The target was the uncharacterized protein ycf53 from Cyanidium caldarium.

Target sequence: MNRIRFISLILNLDSCDSNIQEYSRLAYVHDLNKLMDENFVSLLLIILKLAKNSKRLQPTYHNVYLFNLLKSYALSEIDGYVLGHFSRGFVNTLMHYKNAQYETLESLLSANNFFEANKFTQQILLELAGEQSKQRNWMYFTDVHSINHQSVSDLNHLWELYSQGNFGFSIQKRIWISVNKNWKKFWKKIGWINSNSKWLKYPGEFMWAVNAPPGHLPLFNQLRGVYVLEFIFDYYL

Starting antibody Fv, with heavy (HC) and light (LC) chains each numbered sequentially: VH: QVQLVQSGAEVKKPGASVKVSCETSGYTFTSYGISWVRQAPGHGLEWMGWISADKGDTNYAQKLQGRVTMTTDTSTSTAYMELRSLRSDDTAVYYCARDLWASENDFDYWGQGTLVTVSS VL: DIQMTQSPSSVSASVGDRVTITCRASQGISSWLAWFQHKPGKAPKLLIYSASSLQSGVPSRFSGSGSGTDFTLTISSLQPEDFATYYCQQRNRLPLTFGQGTRLEIK

Structure prediction before any mutation:
């Protein structure tokens, strides 16, 4: 992978190379980190500015990772641009999300704080399910019908993007289908039960990092039955 | 008001079994699980295992694997812990505690304890 | 197994004193530590979870701090009802393990 190929990923040139869609998140991260130096960082910032101004920039897990990596260099030029144009967050800005809670969720995800992002996701879902679910601090199975479809889609989009395609309800659904909707095989594949088919103990036995099994996060209704998660998979994704 | 009420004290001989009950009230029993913890005289607390109330999924401390069985009865909102092949070092106060398994504030409510004495 | 070591084993203090109890884990446990109060003949009571989060209904004179391997429970102004044994518990890895306890006695 070379610098020209990373520029095309920033610019969302999806049809230029069919292999870009299949490029694994680990390979992308390793290759990009090898290429980064101060001059390339400056070039990428200029290209990001041009892409934003032309309104061609759409968030992808590749360019979300790149944006976060640029921020980590802590250059005054980068910090100034981010503050001026992406204060609400990269994805929130580009997608124009209305719910202020998604700014907080994006901030947690961009900081790789998956533990707090998971807790905040559970809080968002409870609030979306209605006042009864919020007061109980858990969702009764019929409450899921009250959740707005777009809200679930937006929440899932943030998880996918900030995990380089590793997390989110959509990833969980794909895995669930790949095991013919067998819940026990699903739990094992996403790493919620161990090799002895025993549930992992929250919070310490879960992996709060992007190298966790695909579909590991977010956690939801882990021990209160499958109805809510199945409904999300079947009707909201 | 969440309450966990345990069965009364028991005296057993080595080699016997004991079954301690933990009757719950004041919350939706099937939405949580129960952990069991014991305290031998002069010792600290020891976690024994956990059971989900709805499906009966269990997780036992490896030390006790093969000697302990945990069950629930959802019609009476009651959890049970059975310890078999009792030894004198199983003399302890046995506690049940509410434990979702998936929460930061697990062990938020406990039973009053059940003294089990194992003596010849 | 993760061993939890508490110190001191016991402490005598007067009403109004500030009391500090420590708990050390044999390996890093992040912030996955809870504190319990236990009085003879009574059920244990959860005070603190996730190292520093105060359980609902617990007086604000109780506080917790620490991460990694070293953790502290503090009672800012001891009350007569605080006479008890205090236990830490790690929740990082199974089996869940407790400290040996710290007995708090009132002079």
């Amino acid at each position: 992978m070379n610098r020209i190929r990373f520029i095309s990923l920033i610019l969302n040139l999806d049809s230029c190379d069919s292999n870009i869609q299949e490029y694994s998140r680990l390979a992308y991260v390793h290759d990009l980190n090898k290429l980064m130096d101060e001059n390339f960082v400056s070039l990428l910032l200029i290209i990001l500015k041009l892409a934003k101004n032309s309104k061609r920039l759409q968030p992808t897990y590749h360019n979300v990772y790149l944006f976060n990596l640029l921020k980590s260099y802590a250059l005054s030029e980068i910090d100034g641009y981010v503050l001026g144009h992406f204060s609400r967050g990269f994805v929130n800005t580009l997608m124009h999300y209305k719910n202020a809670q998604y700014e907080t969720l994006e901030s947690l995800l961009s900081a790789n704080n998956f533990f707090e992002a998971n807790k905040f996701t559970q809080q968002i879902l409870l609030e979306l399910a209605g006042e009864q679910s919020k007061q109980r601090n858990w969702m009764y199975f019929t409450d899921v019908h009250s959740i707005n479809h777009q809200s679930v889609s937006d929440l899932n989009h943030l998880w996918e993007l900030y995990s380089q395609g590793n997390f989110g309800f959509s990833i969980q659904k794909r895995i669930w289908i790949s095991v013919n909707k067998n819940w026990k095989k699903f739990w094992k594949k996403i790493g919620w039960i161990n090799s002895n088919s025993k549930w992992l103990k929250y919070p310490g036995e879960f992996m709060w990092a992007v190298n966790a099994p695909p579909g590991h996060l977010p956690l939801f209704n882990q021990l209160r039955g499958v109805y809510v998660l199945e409904f999300i998979f079947d009707y909201y994704l | 008001q969440v309450q966990l009420v345990q069965s009364g004290a028991e005296v057993k001989k080595p080699g016997a079994s004991v079954k301690v009950s933990c009757e719950t009230s004041g919350y939706t029993f099937t939405s949580y699980g129960i952990s069991w913890v014991r305290q031998a005289p002069g010792h600290g607390l020891e976690w024994m295992g956990w059971i989900s109330a709805d499906k009966g999924d269990t997780n036992y401390a490896q030390k006790l694997q093969g000697r302990v069985t945990m069950t629930t009865d959802t019609s009476t909102s009651t959890a049970y812990m059975e310890l078999r092949s009792l030894r004198s070092d199983d003399t302890a106060v046995y506690y049940c505690a509410r434990d979702l398994w998936a929460s930061e504030n697990d062990f938020d409510y406990w039973g009053q304890g059940t003294l089990v004495t194992v003596s010849s | 197994d993760i061993q939890m070591t508490q110190s001191p084993s016991s402490v005598s203090a007067s009403v109004g004193d500030r009391v500090t109890i420590t708990c050390r884990a044999s390996q890093g446990i992040s912030s996955w530590l809870a504190w319990f109060q236990h009085k003879p003949g009574k059920a244990p009571k959860l005070l603190i979870y996730s190292a520093s989060s105060l359980q609902s209904g617990v007086p604000s004179r109780f506080s917790g701090s620490g991460s990694g391997t070293d953790f502290t429970l503090t009672i800012s102004s001891l009350q007569p009802e605080d006479f008890a044994t205090y236990y830490c518990q790690q929740r990082n890895r199974l089996p869940l393990t407790f400290g040996q306890g710290t007995r708090l006695e009132i002079k």

All structures and binding outcomes here were computed, not measured.

## Trial 1: HC S31→E and W50→L

In the starting design, the first template, HC S31 in CDR-H1 hydrogen-bonded through its backbone to target R224, and HC W50 in CDR-H2 rested against target L223. The two mutations likely disfavored complex formation, and strongly.

The binder adopted a different pose, in which HC E31 kept the backbone bond but HC L50 met target W138. Losing the large indole may have unseated the binder, although the mutations were not separated.

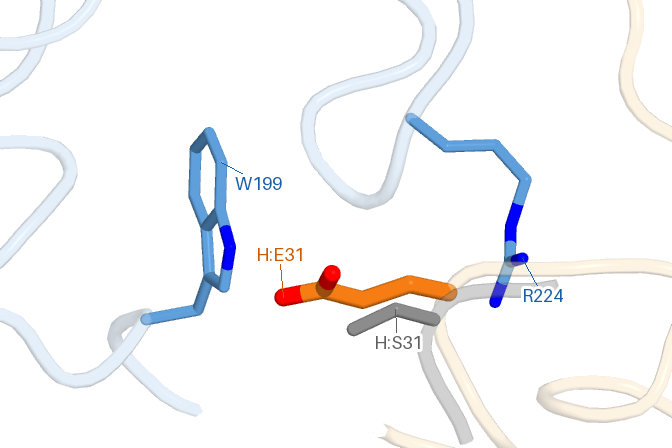
HC S31→E with target W199 and R224, template overlaid on the variant (old side chain gray, new orange, target blue). The close-ups each come from a single predicted structure, whose polar contacts are dashed; a bond that most other predictions lack is treated as absent in the text.

## Trial 2: HC D57→W and L100→Q

HC D57 in CDR-H2 lay against target W199 and hydrogen-bonded to it, while HC L100 in CDR-H3 contacted target R224. The predicted binding verdict was much worse.

No reliable pose emerged, so contacts could not explain the loss.

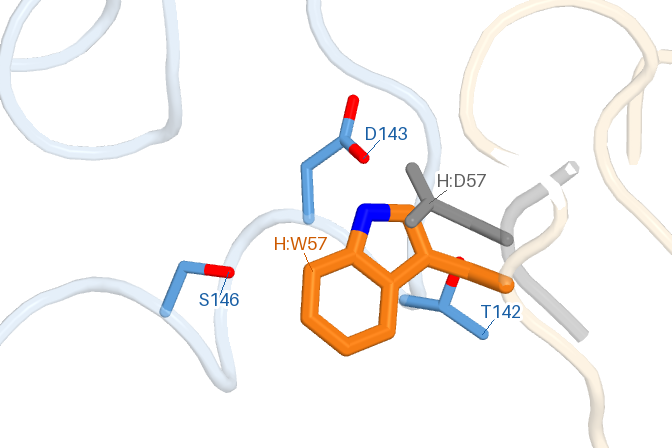
HC D57→W with target T142, D143 and S146, template overlaid on the variant.

## Trial 3: HC L100→Q and S103→F

In CDR-H3, HC L100 leaned on target R224, and HC S103 only grazed target K201 and Y202. This pair left predicted affinity about the same, and the template stayed.

HC Q100 hydrogen-bonded to target R224, and HC F103 packed against target N221 and R224. Nearby, HC E104 lost its packing with target F115, so gains and losses may have cancelled. Tolerance of glutamine here cast suspicion on HC W57 in trial 2.

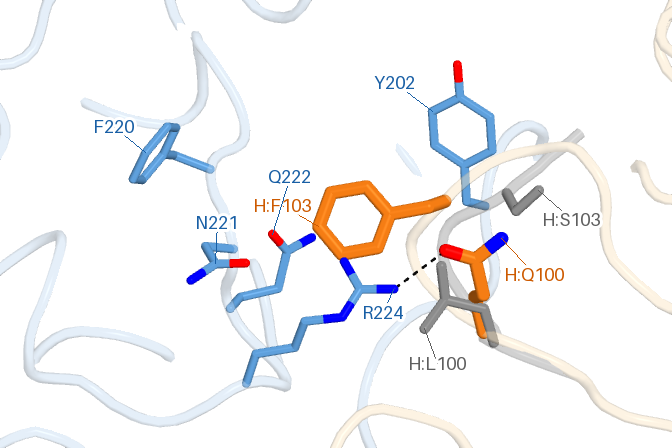
HC S103→F and L100→Q with target Y202, N221, Q222 and R224.

## Trial 4: HC L100→E and A102→L

HC L100 offered target R224 only a nonpolar contact, and HC A102 scarcely reached target Y202 and Q222. The mutations likely favored complex formation slightly, and both entered the template.

HC E100 kept the packing, formed a salt bridge with target R224 and hydrogen-bonded to target N221. HC L102 settled against target Y202, F206 and N221, while CDR-L3 gained backbone bonds to target G204 and E205. Charge pairing and fuller contact with the aromatic rings could each have contributed.

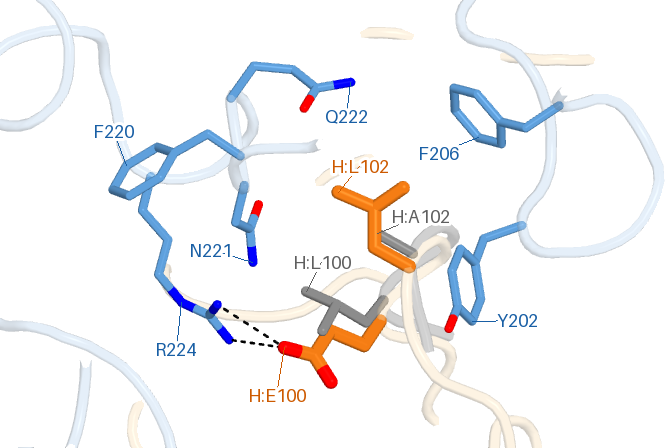
HC A102→L and L100→E with target Y202, F206, N221 and R224.

## Trial 5: HC W50→S

The indole of HC W50 sat against target L223. For this single mutation, the computed verdict was far poorer binding.

The binder could not be placed with confidence. Serine offers little nonpolar surface, and the result, together with the leucine of trial 1, suggested that this position needed a large aromatic side chain.

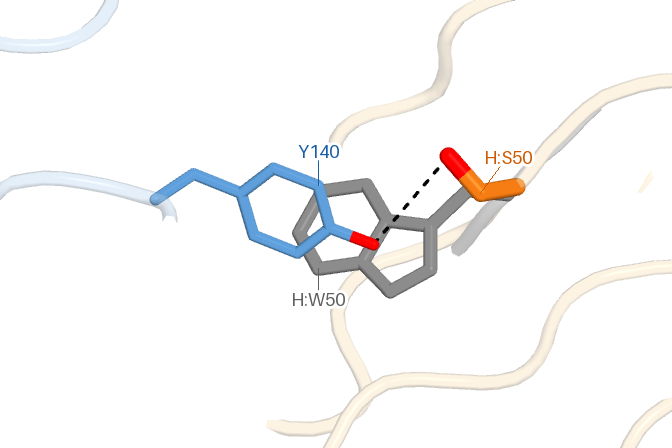
HC W50→S with target Y140, template overlaid on the variant.

## Trial 6: HC E104→M

HC E104 in CDR-H3 lay against target F115, K119 and Y202, forming a salt bridge with the lysine. Methionine sharply lowered predicted affinity.

The resulting pose was uncertain. Methionine has similar reach but no charge, which pointed to the salt bridge as the important loss.

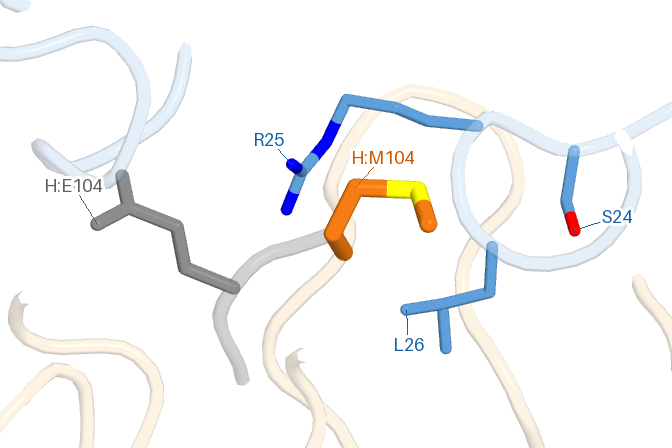
HC E104→M with target S24, R25 and L26, template overlaid on the variant.

## Trial 7: HC D54→L and D57→F

In CDR-H2, HC D54 just brushed target L223, and HC D57 both touched and hydrogen-bonded to target W199. The pair was predicted to favor complex formation and was carried into the template.

HC L54 lay along target R224, and HC F57 contacted target W187, W199 and L223. Covering this hydrophobic patch probably outweighed the lost hydrogen bonds, including that between HC E100 and target N221, though neither mutation was tested alone. Tryptophan at HC 57 in trial 2 may simply have been too bulky.

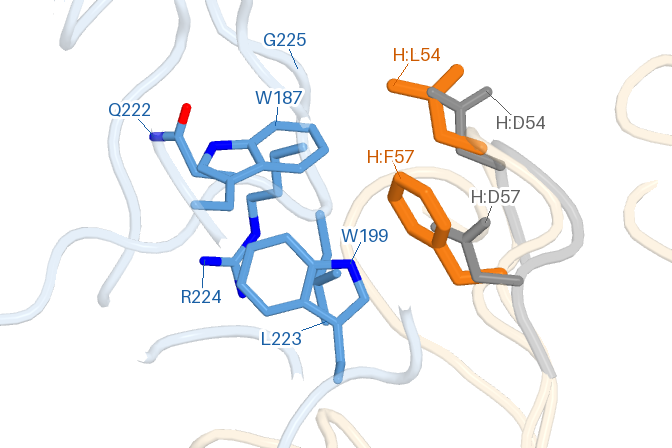
HC D57→F and D54→L with target W187, W199, L223 and R224.

## Trial 8: LC R91→V and L94→W

In CDR-L3, LC R91 skimmed target P203 and G204. LC L94 packed against target K201 and bonded through its backbone to target E205. The modelled binding verdict was steady, and neither mutation was kept.

LC V91 remained peripheral. LC W94 preserved the leucine's contacts and hydrogen-bonded to the backbone of target W199, but HC N59 and HC W101 lost their bonds to that backbone, perhaps offsetting the gain.

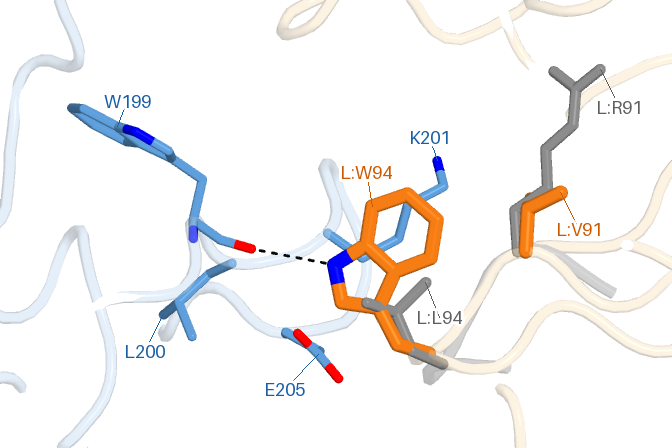
LC L94→W and R91→V with target W199, L200, K201 and E205.

## Trial 9: LC L94→K

LC L94, with its side chain on target K201 and its backbone bonded to target E205, was next changed alone. Lysine greatly reduced predicted affinity.

No dependable pose was found. Repulsion from target K201 was a plausible cause, since the larger but uncharged tryptophan had been tolerated.

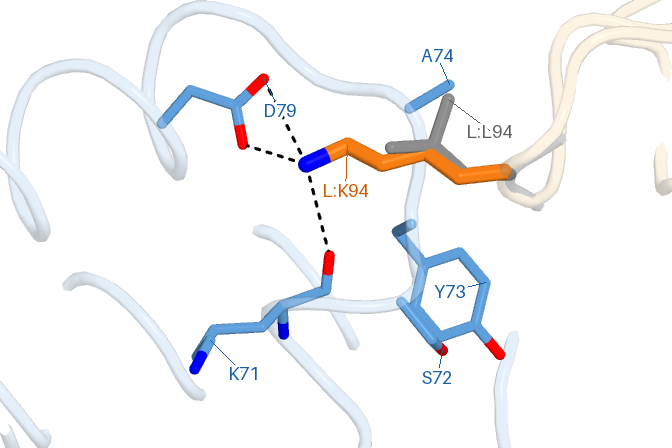
LC L94→K with target K71, Y73 and D79, template overlaid on the variant.

## Trial 10: HC F57→L and D106→Q

HC F57 covered target W187, W199 and L223, while HC D106 in CDR-H3 formed a salt bridge with target K201. These mutations were predicted to disfavor complex formation heavily.

The binder's placement was unreliable. An aromatic ring and a charge pair had been removed together, and either loss could have been responsible.

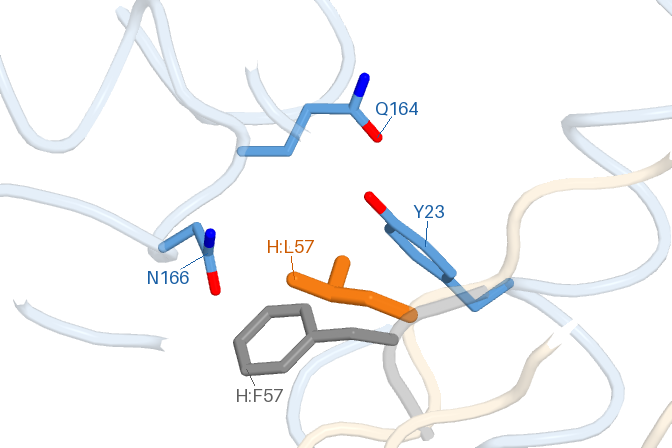
HC F57→L with target Y23, Q164 and N166, template overlaid on the variant.

## Trial 11: LC R91→Y and L94→Y

LC R91 made only glancing contact with target P203 and G204, and LC L94 engaged target K201 and E205. The predicted binding verdict was slightly improved, and both tyrosines joined the template.

LC Y91 packed against target P203, and LC Y94 retained the leucine's contacts. Elsewhere, HC W50 reached target W199 and HC E100 regained its bond to target N221, though some other polar contacts disappeared. Aromatic rings pair well with proline, which may explain the small gain, but LC Y91 was not tested alone.

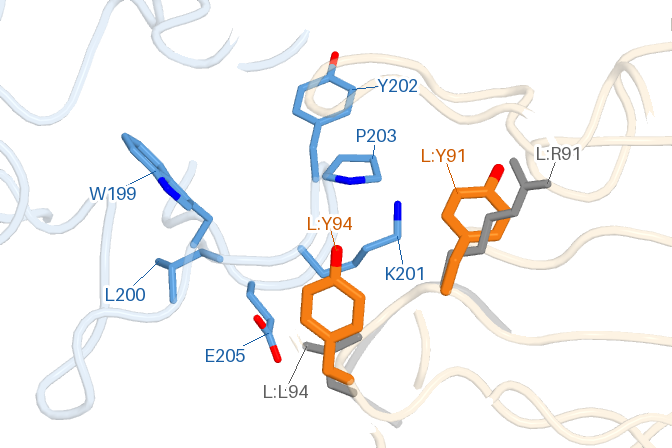
LC L94→Y and R91→Y with target K201, Y202, P203 and E205.

## Trial 12: HC T28→V and LC Y94→T

HC T28 in CDR-H1 touched target W138, while LC Y94 rested on target K201 with its backbone bonded to target E205. The pair kept computed affinity essentially unchanged and was not adopted.

Both new residues preserved those contacts. LC T94 added a hydrogen bond to target E205, while LC N92 lost its own and some packing elsewhere fell away. LC 94 thus appeared to accept uncharged side chains of quite different sizes.

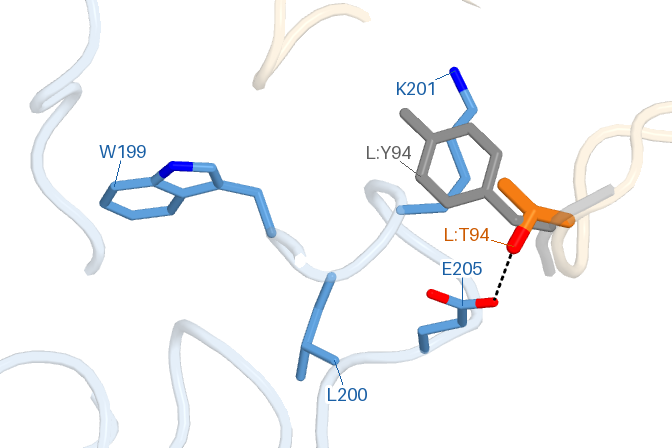
LC Y94→T with target W199, L200, K201 and E205.

## Trial 13: HC L102→Q and LC W32→K

HC L102 nestled among target Y202, L219, F220 and N221, and LC W32 in CDR-L1 covered target F115, P203 and G204. The mutations likely disfavored complex formation by a wide margin.

No trustworthy pose resulted. Polar side chains probably suited these largely nonpolar surfaces poorly, but each mutation's share remained unknown.

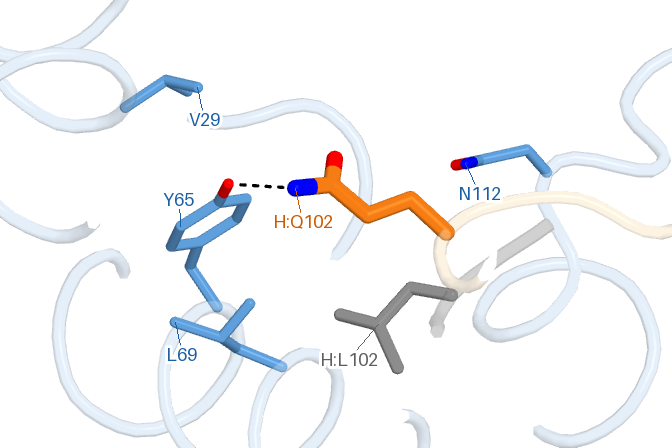
HC L102→Q with target V29, Y65, L69 and N112, template overlaid on the variant.

## Trial 14: HC S103→I and D106→Q

HC S103 hardly touched target K201 and Y202, whereas HC D106 paired with the charge of that lysine. The computed verdict was much weaker binding, so the template stood.

The pose was again unresolved. Both variants carrying HC D106→Q fared badly, while HC 103 had accepted phenylalanine, which implicated the lost salt bridge without proving it responsible.

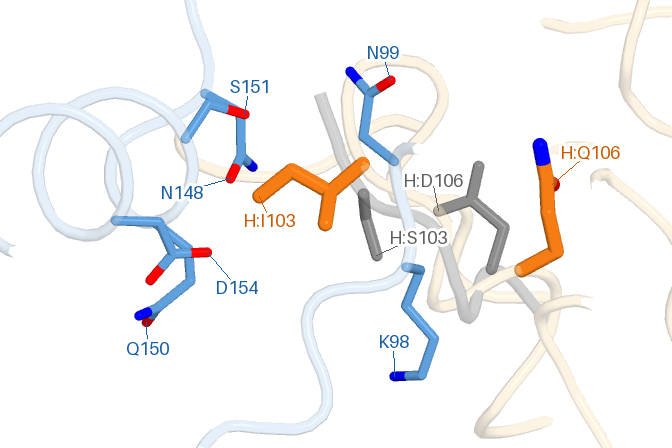
HC S103→I and D106→Q with target K98, N99, Q150 and D154, template overlaid on the variant.

## What the predictions favored

The best design was the template from trial 11, predicted to bind far better than the start, with a confidently modelled interface. It carried HC D54→L, D57→F, L100→E and A102→L, plus LC R91→Y and L94→Y.

Final sequences: VH: QVQLVQSGAEVKKPGASVKVSCETSGYTFTSYGISWVRQAPGHGLEWMGWISALKGFTNYAQKLQGRVTMTTDTSTSTAYMELRSLRSDDTAVYYCARDEWLSENDFDYWGQGTLVTVSS VL: DIQMTQSPSSVSASVGDRVTITCRASQGISSWLAWFQHKPGKAPKLLIYSASSLQSGVPSRFSGSGSGTDFTLTISSLQPEDFATYYCQQYNRYPLTFGQGTRLEIK

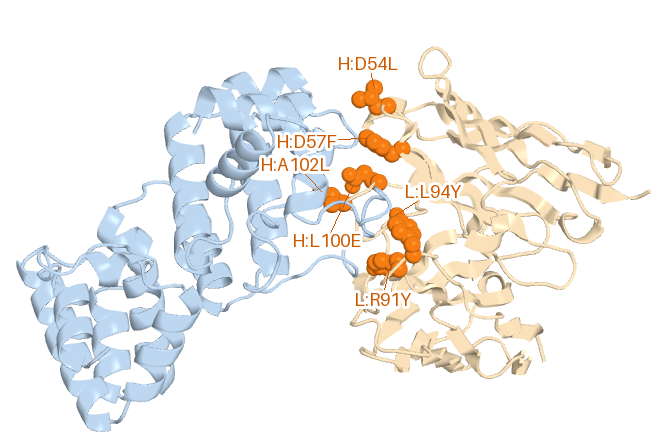
The final complex, with the target pale blue, the binder pale orange and side chains differing from the start as orange spheres.

The predictions favored aromatic and aliphatic cover for the target's hydrophobic surfaces. HC W50, HC F57 and the unvaried HC W101 surrounded target W199 and L223, HC L102 sat beside target Y202 and F220, and LC W32 and Y91 met target P203. They also favored acidic side chains opposite the basic ones: HC E100 at target R224, which HC L54 also flanked, HC E104 at target K119, and HC D106 at target K201.

HC 28, HC 103 and LC 94 allowed some variation, with LC 94 accepting leucine, tryptophan, tyrosine or threonine. The predictions argued most directly against shrinking HC W50, neutralizing HC E104 or placing a positive charge at LC 94. Paired mutations also cautioned against neutralizing HC D106, using tryptophan at HC 57, or making HC 102 and LC 32 polar.